The binding site on this HTH luxR-type domain-containing protein from Actinomycetes poses a mixed chemical problem. Its helices place acidic and basic side chains beside small nonpolar ones, while its loops combine leucines with glycines that leave the backbone accessible. An antibody Fv must therefore accommodate charge, hydrophobic surface and hydrogen-bonding groups within one footprint.

Target sequence: MQLAAAGHTVLPPGTAKGLLAGVARSALPDGLTARDVEVLTCLGEGLSNAQIGARLHLTEQTVKGYVSRVLTKLGCTNRTQAGLLAQRYGLGSD

Starting Fv: VH: QVQLQQSGPELVRPGVSVKISCKGSGYTSTNLWTHWVKQSHAESLEWIGVIRSNGSYLNYNQKFKDKATMTVDISSSTAYLELARLTSEDSAIYYCARGVTLRSKGYYWGQGTLVTVSS VL: DIVMTQTPKFLLVSAGDKVTITCKASQSIDKSLTWYQQKPGQSPKLLIYYASKRATGVPDRFTGSGYGTDFTFTISTVQAEDLAVYFCQQTYSMPFTFGGGTKVEIK

All structures and binding effects described here are computational predictions, with no experimental measurement behind them. Binder residues are marked HC (heavy chain) or LC (light chain), and unmarked residues belong to the target. Numbering is sequential along each chain. Each variant is compared with its parent, the best design up to that point.

In the starting model, CDR-H2 meets E45, L28 and the loop from G90 to D94. CDR-H3 lies against the helix bearing A34, V37 and E38, and CDR-L3 contacts T33 and A34.

## Variant 1: HC 52, 55 and 56

HC R52K/G55A/S56N is predicted to be harmless but brings no gain, so the parent stays. In a shifted pose, HC K52 keeps the hydrogen bond to the G92 backbone but lacks the arginine's bond to G90 and its salt bridge with E45. HC N56 rests against G90 without the serine's hydrogen bond, and HC 55 has no stable contact in either form. These polar links appear dispensable here.

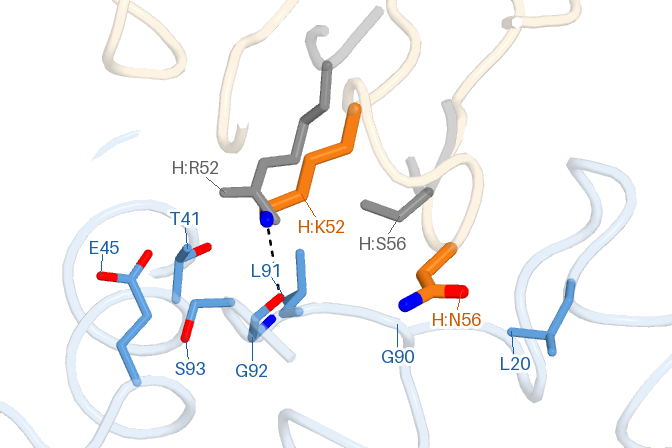
HC R52K/S56N near E45, G90 and G92, with old side chains in gray, new ones in orange and target residues in blue. Only one of the repeated predictions is pictured each time, with dashes for its possible hydrogen bonds; the text counts only contacts that most of the models share.

## Variant 2: HC 104 and LC 93

With HC S104T and LC S93Y, the modelled interface improves. LC S93 only grazes A34, whereas the tyrosine lies against L32 and T33. The binder also repositions, bringing HC Y57 onto G90. HC 104 has no persistent contact before or after, so added aromatic surface is the likelier cause, although the substitutions are not tested separately. Both are carried forward.

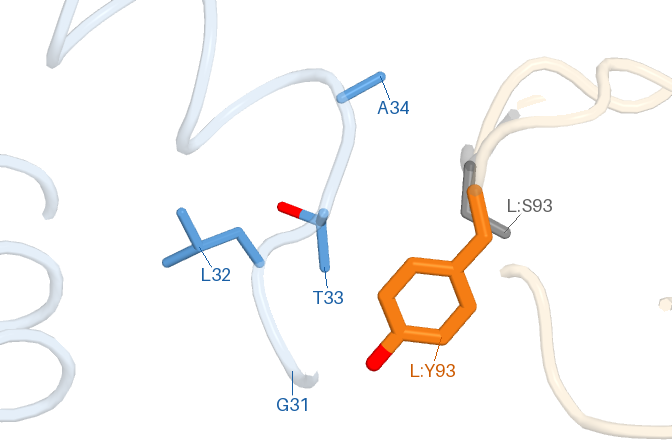
LC S93Y beside G31, L32, T33 and A34.

## Variant 3: HC 31 and 106, LC 91

HC N31K/G106I with LC T91V is predicted to be very harmful. HC N31 hydrogen-bonds to E45, while the lysine touches it without forming a salt bridge, despite its complementary charge. The pose changes and HC N54 loses its packing against D94. HC 106 remains out of contact and LC 91 still only brushes A34, but either might alter loop shape, so the cause is unresolved.

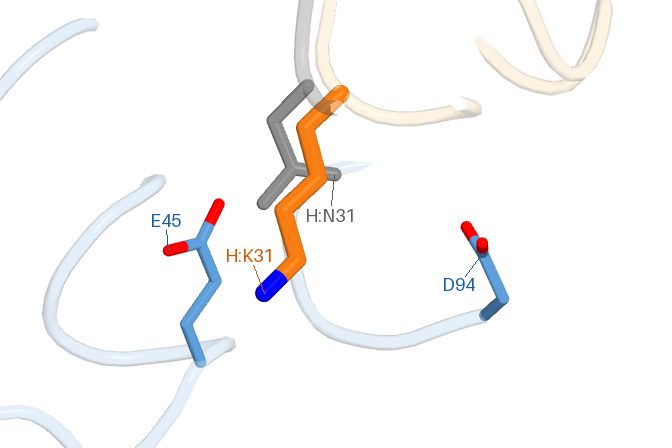
HC N31K with E45 and D94.

## Variant 4: HC 58

HC L58F leaves the modelled interface about as good as before and is not retained. Neither side chain holds a contact with the target in this background, which may explain why a ring is tolerated. HC Y57 loses its contact with G90 at no evident cost.

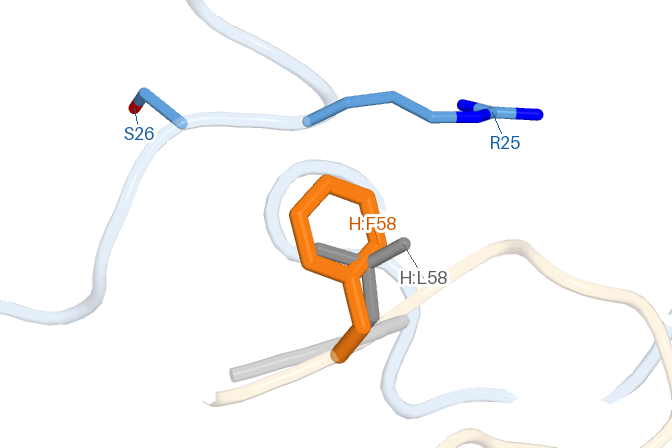
HC L58F with R25 and S26.

## Variant 5: HC 54 and 56

The pair HC N54L/S56T is predicted to be harmless, and the parent stands. HC T56 preserves the serine's hydroxyl group and its hydrogen bond to the G90 backbone. HC L54 gives up the hydrogen bond to D94 and merely skims G92 and D94, suggesting that this bond contributes little.

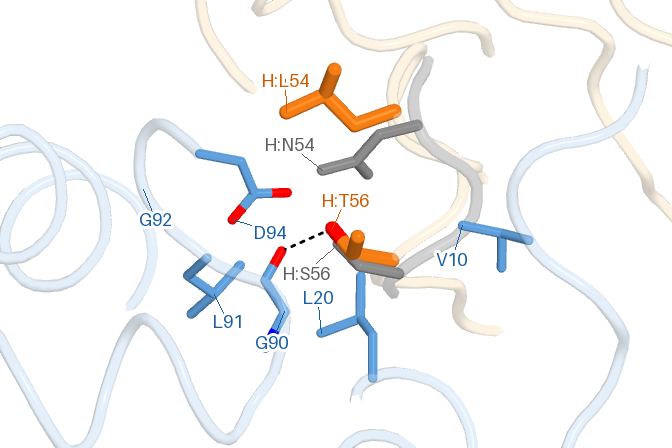
HC N54L/S56T near G90, G92 and D94, with the old binder superimposed on the new pose.

## Variant 6: LC 92

With LC Y92G, the modelled interface deteriorates sharply. The main-chain hydrogen bond with A34 survives, but the ring that covers T33 is gone. As the binder reorients, LC Y93 leaves L32 and HC T71 meets A21. Lost packing, perhaps compounded by glycine's flexibility, is the probable cause.

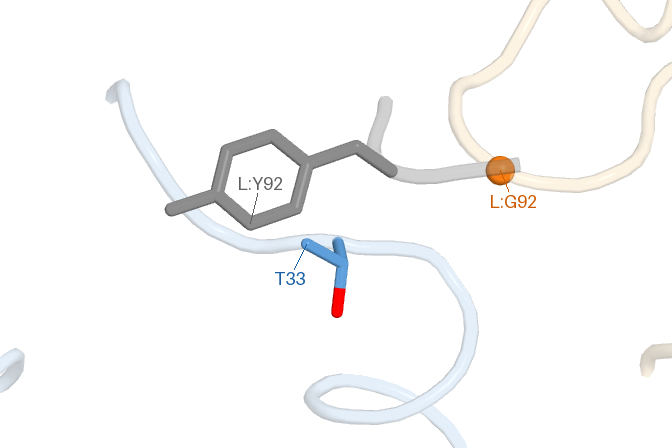
LC Y92G beside T33.

## Variant 7: HC 57 and LC 96

Combining HC Y57R with LC F96L is predicted to be severely harmful. In the parent, HC Y57 lies across L28, G90 and L91, and LC F96 rests on A34. The variant cannot be placed reliably on the target, so its contacts are unknown. A charge among leucines and a smaller side chain at A34 are both plausible liabilities.

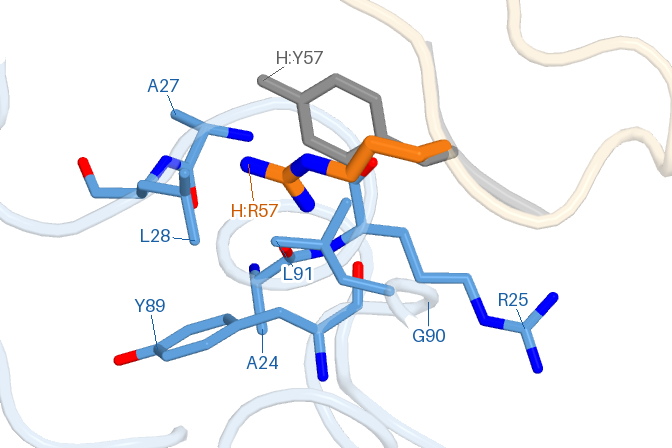
HC Y57R near L28, G90 and L91, with the variant superimposed on the parent's pose.

## Variant 8: LC 92

LC Y92Q is predicted to be harmful. Although the pose moves, glutamine retains both the contact with T33 and the backbone hydrogen bond with A34, so the contacts alone do not explain the loss. A flat ring probably covers T33 better than a flexible polar chain, which in turn does better than glycine.

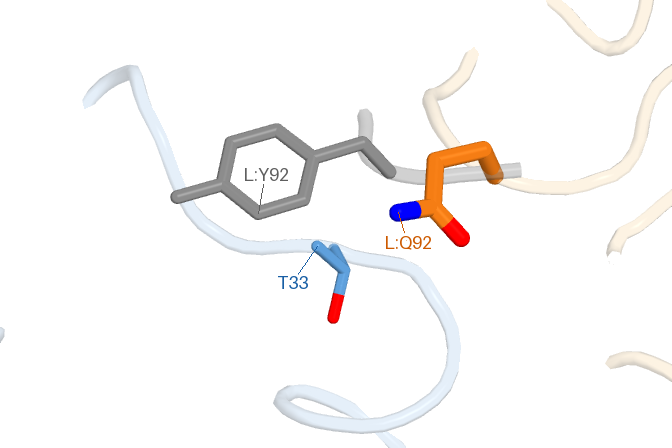
LC Y92Q beside T33.

## Variant 9: HC 105

The charge reversal HC K105E is predicted to be harmless and is not adopted. The lysine has only a glancing contact with H57, and the glutamate has no lasting contact in the adjusted pose. This position seems too peripheral for its charge to matter much.

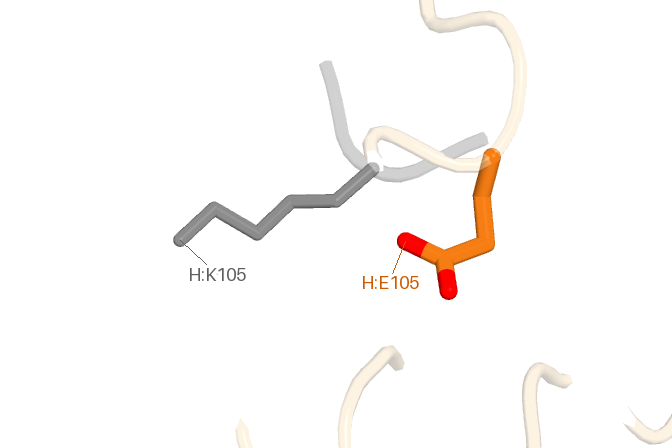
HC K105E, with the old binder superimposed on the new pose and no target residue near enough to draw.

## Variant 10: HC 52 and 54, LC 92

With HC R52H/N54P and LC Y92F, the modelled interface neither improves nor deteriorates, and the parent is kept. HC H52 trades the arginine's salt bridge and hydrogen bonds for contact with L91, while HC P54 leaves D94 and grazes G92 and S93. In the altered pose, HC S56 releases G90, but the HC Y57 backbone bonds to it and LC Y93 reaches G31, possibly in compensation. LC F92 keeps the tyrosine's contacts, suggesting that the hydroxyl is unnecessary.

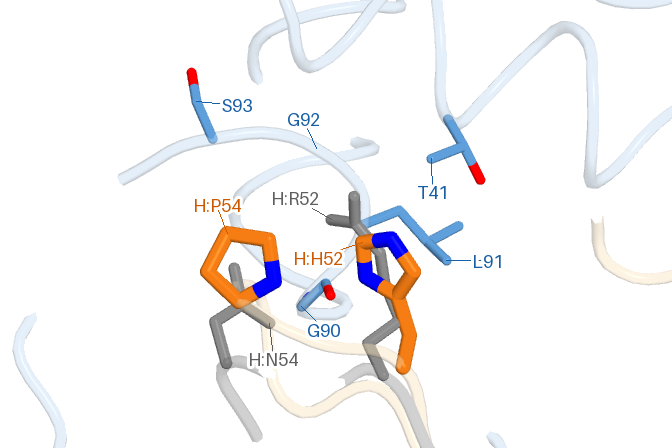
HC R52H/N54P near L91, G92 and S93, with the old binder superimposed on the new pose.

## Variant 11: HC 52, LC 91 and 93

HC R52Y with LC T91V/Y93S makes the modelled interface deteriorate greatly. HC Y52 contacts T41, G90 and L91 and bonds to the G92 backbone, but the E45 salt bridge disappears, as does the hydrogen bond from HC N31 to E45. Reverting LC 93 to serine removes the packing against L32 and T33. New backbone-directed hydrogen bonds, from HC N54 to G90 and LC Y50 to L56, do not compensate.

The reversion is a reasonable suspect given variant 2. However, LC T91V also occurs in the strongly disfavored variant 3 and cannot be excluded, even though its faint contact with A34 is unchanged.

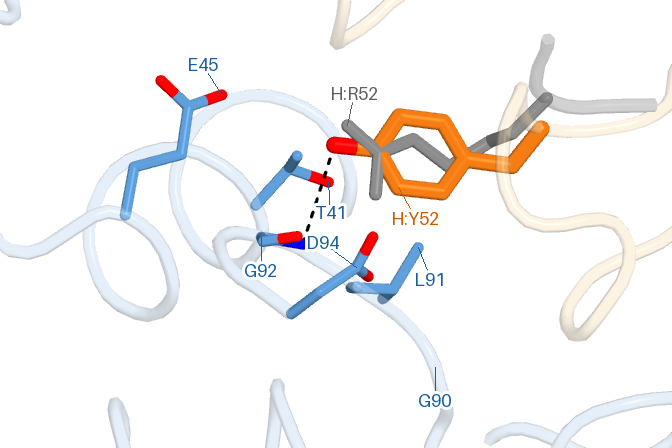
HC R52Y with T41, E45, G90, L91 and G92.

## Variant 12: LC 92 and 93

LC Y92R/Y93R is predicted to be harmful. Both arginines touch T33 in a shifted pose, and LC R92 keeps the main-chain bond with A34. LC R93 hydrogen-bonds to the L32 backbone instead of packing against that residue. Flexible cations probably replace the rings poorly, especially near the positive R35.

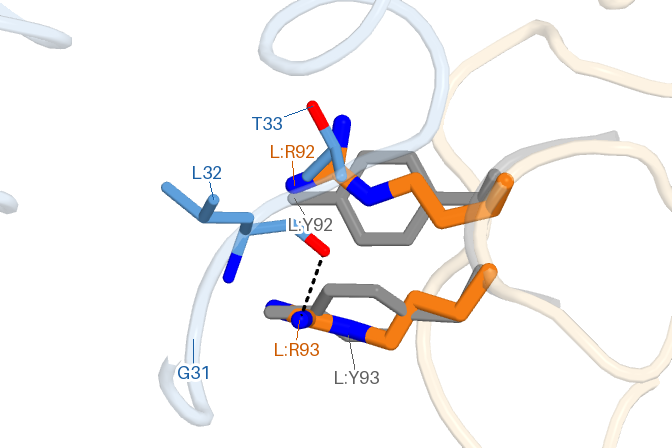
LC Y92R/Y93R beside G31, L32 and T33.

## Variant 13: HC 56

HC S56R is predicted to be helpful and enters the parent. The arginine stays against G90 but hydrogen-bonds to the backbone of Q87 instead, and as the binder adjusts, HC N54 takes up a bond to the G90 backbone. Greater reach may be the advantage, since the shorter asparagine and threonine tried earlier make no bond to Q87.

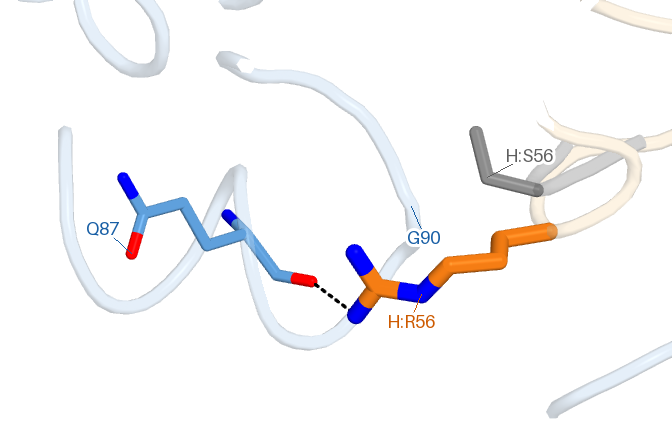
HC S56R with Q87 and G90.

## Variant 14: HC 54 and 57

With HC N54F/Y57P, the modelled interface deteriorates. HC P57 loses the tyrosine's contacts with L28, G90 and L91, and HC F54 exchanges hydrogen bonds for a light touch on S93 and D94. In the new pose, HC R52 bonds to the L91 backbone instead of G90 and G92, HC R56 releases Q87, and HC L58 moves onto L28 and L91. Because HC 54 tolerates other nonpolar residues, proline is the likelier cause, through loss of the ring or backbone constraint.

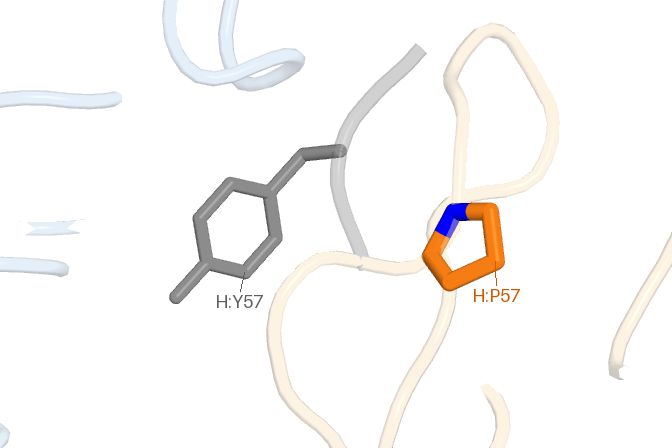
HC Y57P, with the old binder superimposed on the new pose and no target residue within drawing range.

## Variant 15: HC 54

On its own, HC N54V is predicted to be harmless, leaving the parent in place. Valine sits against S93 and D94 without the asparagine's hydrogen bonds. The binder resettles so that HC R56 loses Q87 and G90, while HC R52 gains T41 and the HC Y57 backbone bonds to G90. CDR-H2 appears to have several comparable ways of engaging this loop.

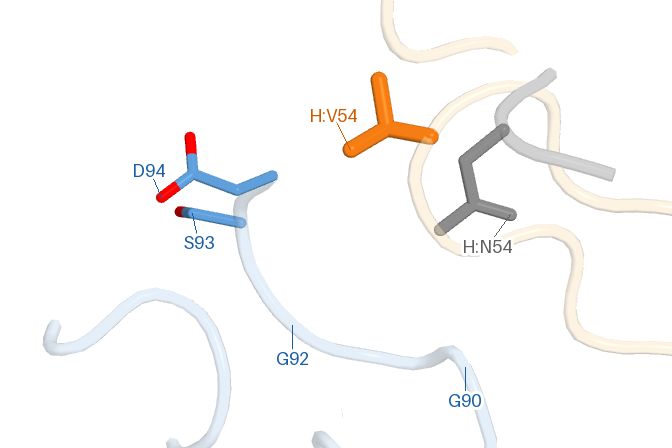
HC N54V near G90, G92, S93 and D94.

## Variant 16: HC 57, 100 and 101

With HC Y57F/V100R/T101G, the modelled interface improves, and all three substitutions are carried forward. HC F57 keeps the contacts with L28, G90 and L91, HC 100 remains without a stable partner, and HC G101 gives up the threonine's contact with R55. The shifted pose also loses packing between HC W33 and T41, HC L102 and E38, and HC R103 and R35.

These contacts do not explain the gain. A less polar ring may suit the leucines, or CDR-H3 may adopt a more favorable shape, but no single substitution can be credited.

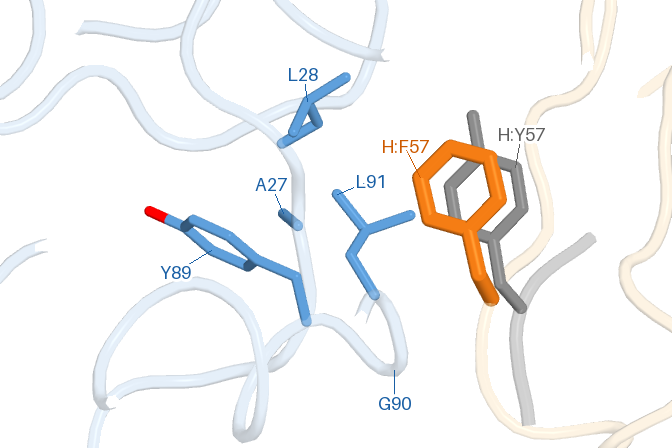
HC Y57F near L28, Y89, G90 and L91.

## Variant 17: HC 57 and 103

HC F57E/R103F is predicted to be highly harmful. No dependable pose emerges, so only the parent's contacts can guide interpretation. Glutamate puts a charge where a ring meets L28 and L91, and phenylalanine cannot reproduce the salt bridge between HC R103 and E38. Either change, or both, could be responsible.

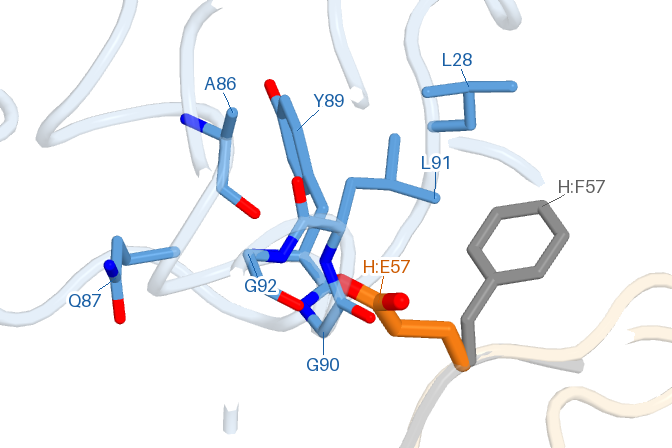
HC F57E near L28, G90 and L91, with the variant superimposed on the parent's pose.

## The resulting design and the target's preferences

Variant 16 is the best design overall, with a confidently predicted interface that is much improved over the start. It carries HC S56R/Y57F/V100R/T101G/S104T and LC S93Y.

Final Fv: VH: QVQLQQSGPELVRPGVSVKISCKGSGYTSTNLWTHWVKQSHAESLEWIGVIRSNGRFLNYNQKFKDKATMTVDISSSTAYLELARLTSEDSAIYYCARGRGLRTKGYYWGQGTLVTVSS VL: DIVMTQTPKFLLVSAGDKVTITCKASQSIDKSLTWYQQKPGQSPKLLIYYASKRATGVPDRFTGSGYGTDFTFTISTVQAEDLAVYFCQQTYYMPFTFGGGTKVEIK

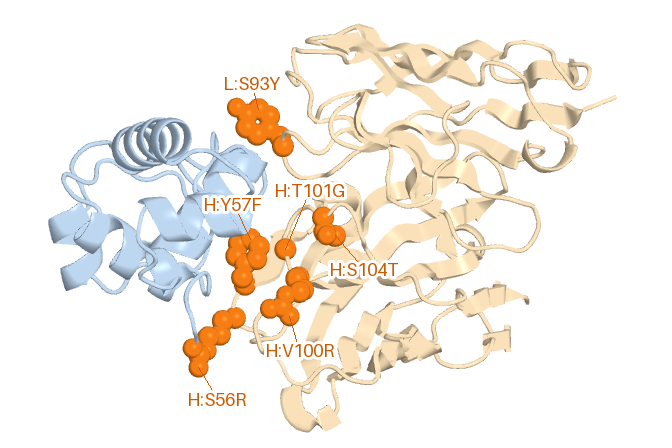
The final complex, with the target in pale blue, the binder in pale orange and side chains that differ from the start as orange spheres.

The predictions favor aromatic side chains on two patches of the target. One, formed by L28, G90 and L91, takes phenylalanine or tyrosine at HC 57. The other, from G31 to A34, takes tyrosine at LC 93 and a ring at LC 92, where single substitutions give the clearest evidence. The best model also retains HC L102 against A34 and V37, LC F96 against A34, and the salt bridge from HC R103 to E38, although none is tested alone.

Polar contacts around G90 to D94 are more adaptable. Arginine is favored at HC 56, and HC 54 accepts asparagine, valine, leucine or proline. HC R52 links E45 with the target's loop backbone, though variants with lysine or histidine fare about as well.

The predictions disfavor glycine or glutamine at LC 92 and paired arginines at LC 92 and 93. On evidence from combined substitutions only, they also argue against charge or proline at HC 57, valine at LC 91, and giving up LC Y93, LC F96 or HC R103. Overall, they favor preserving aromatic coverage over preserving any particular hydrogen bond in CDR-H2.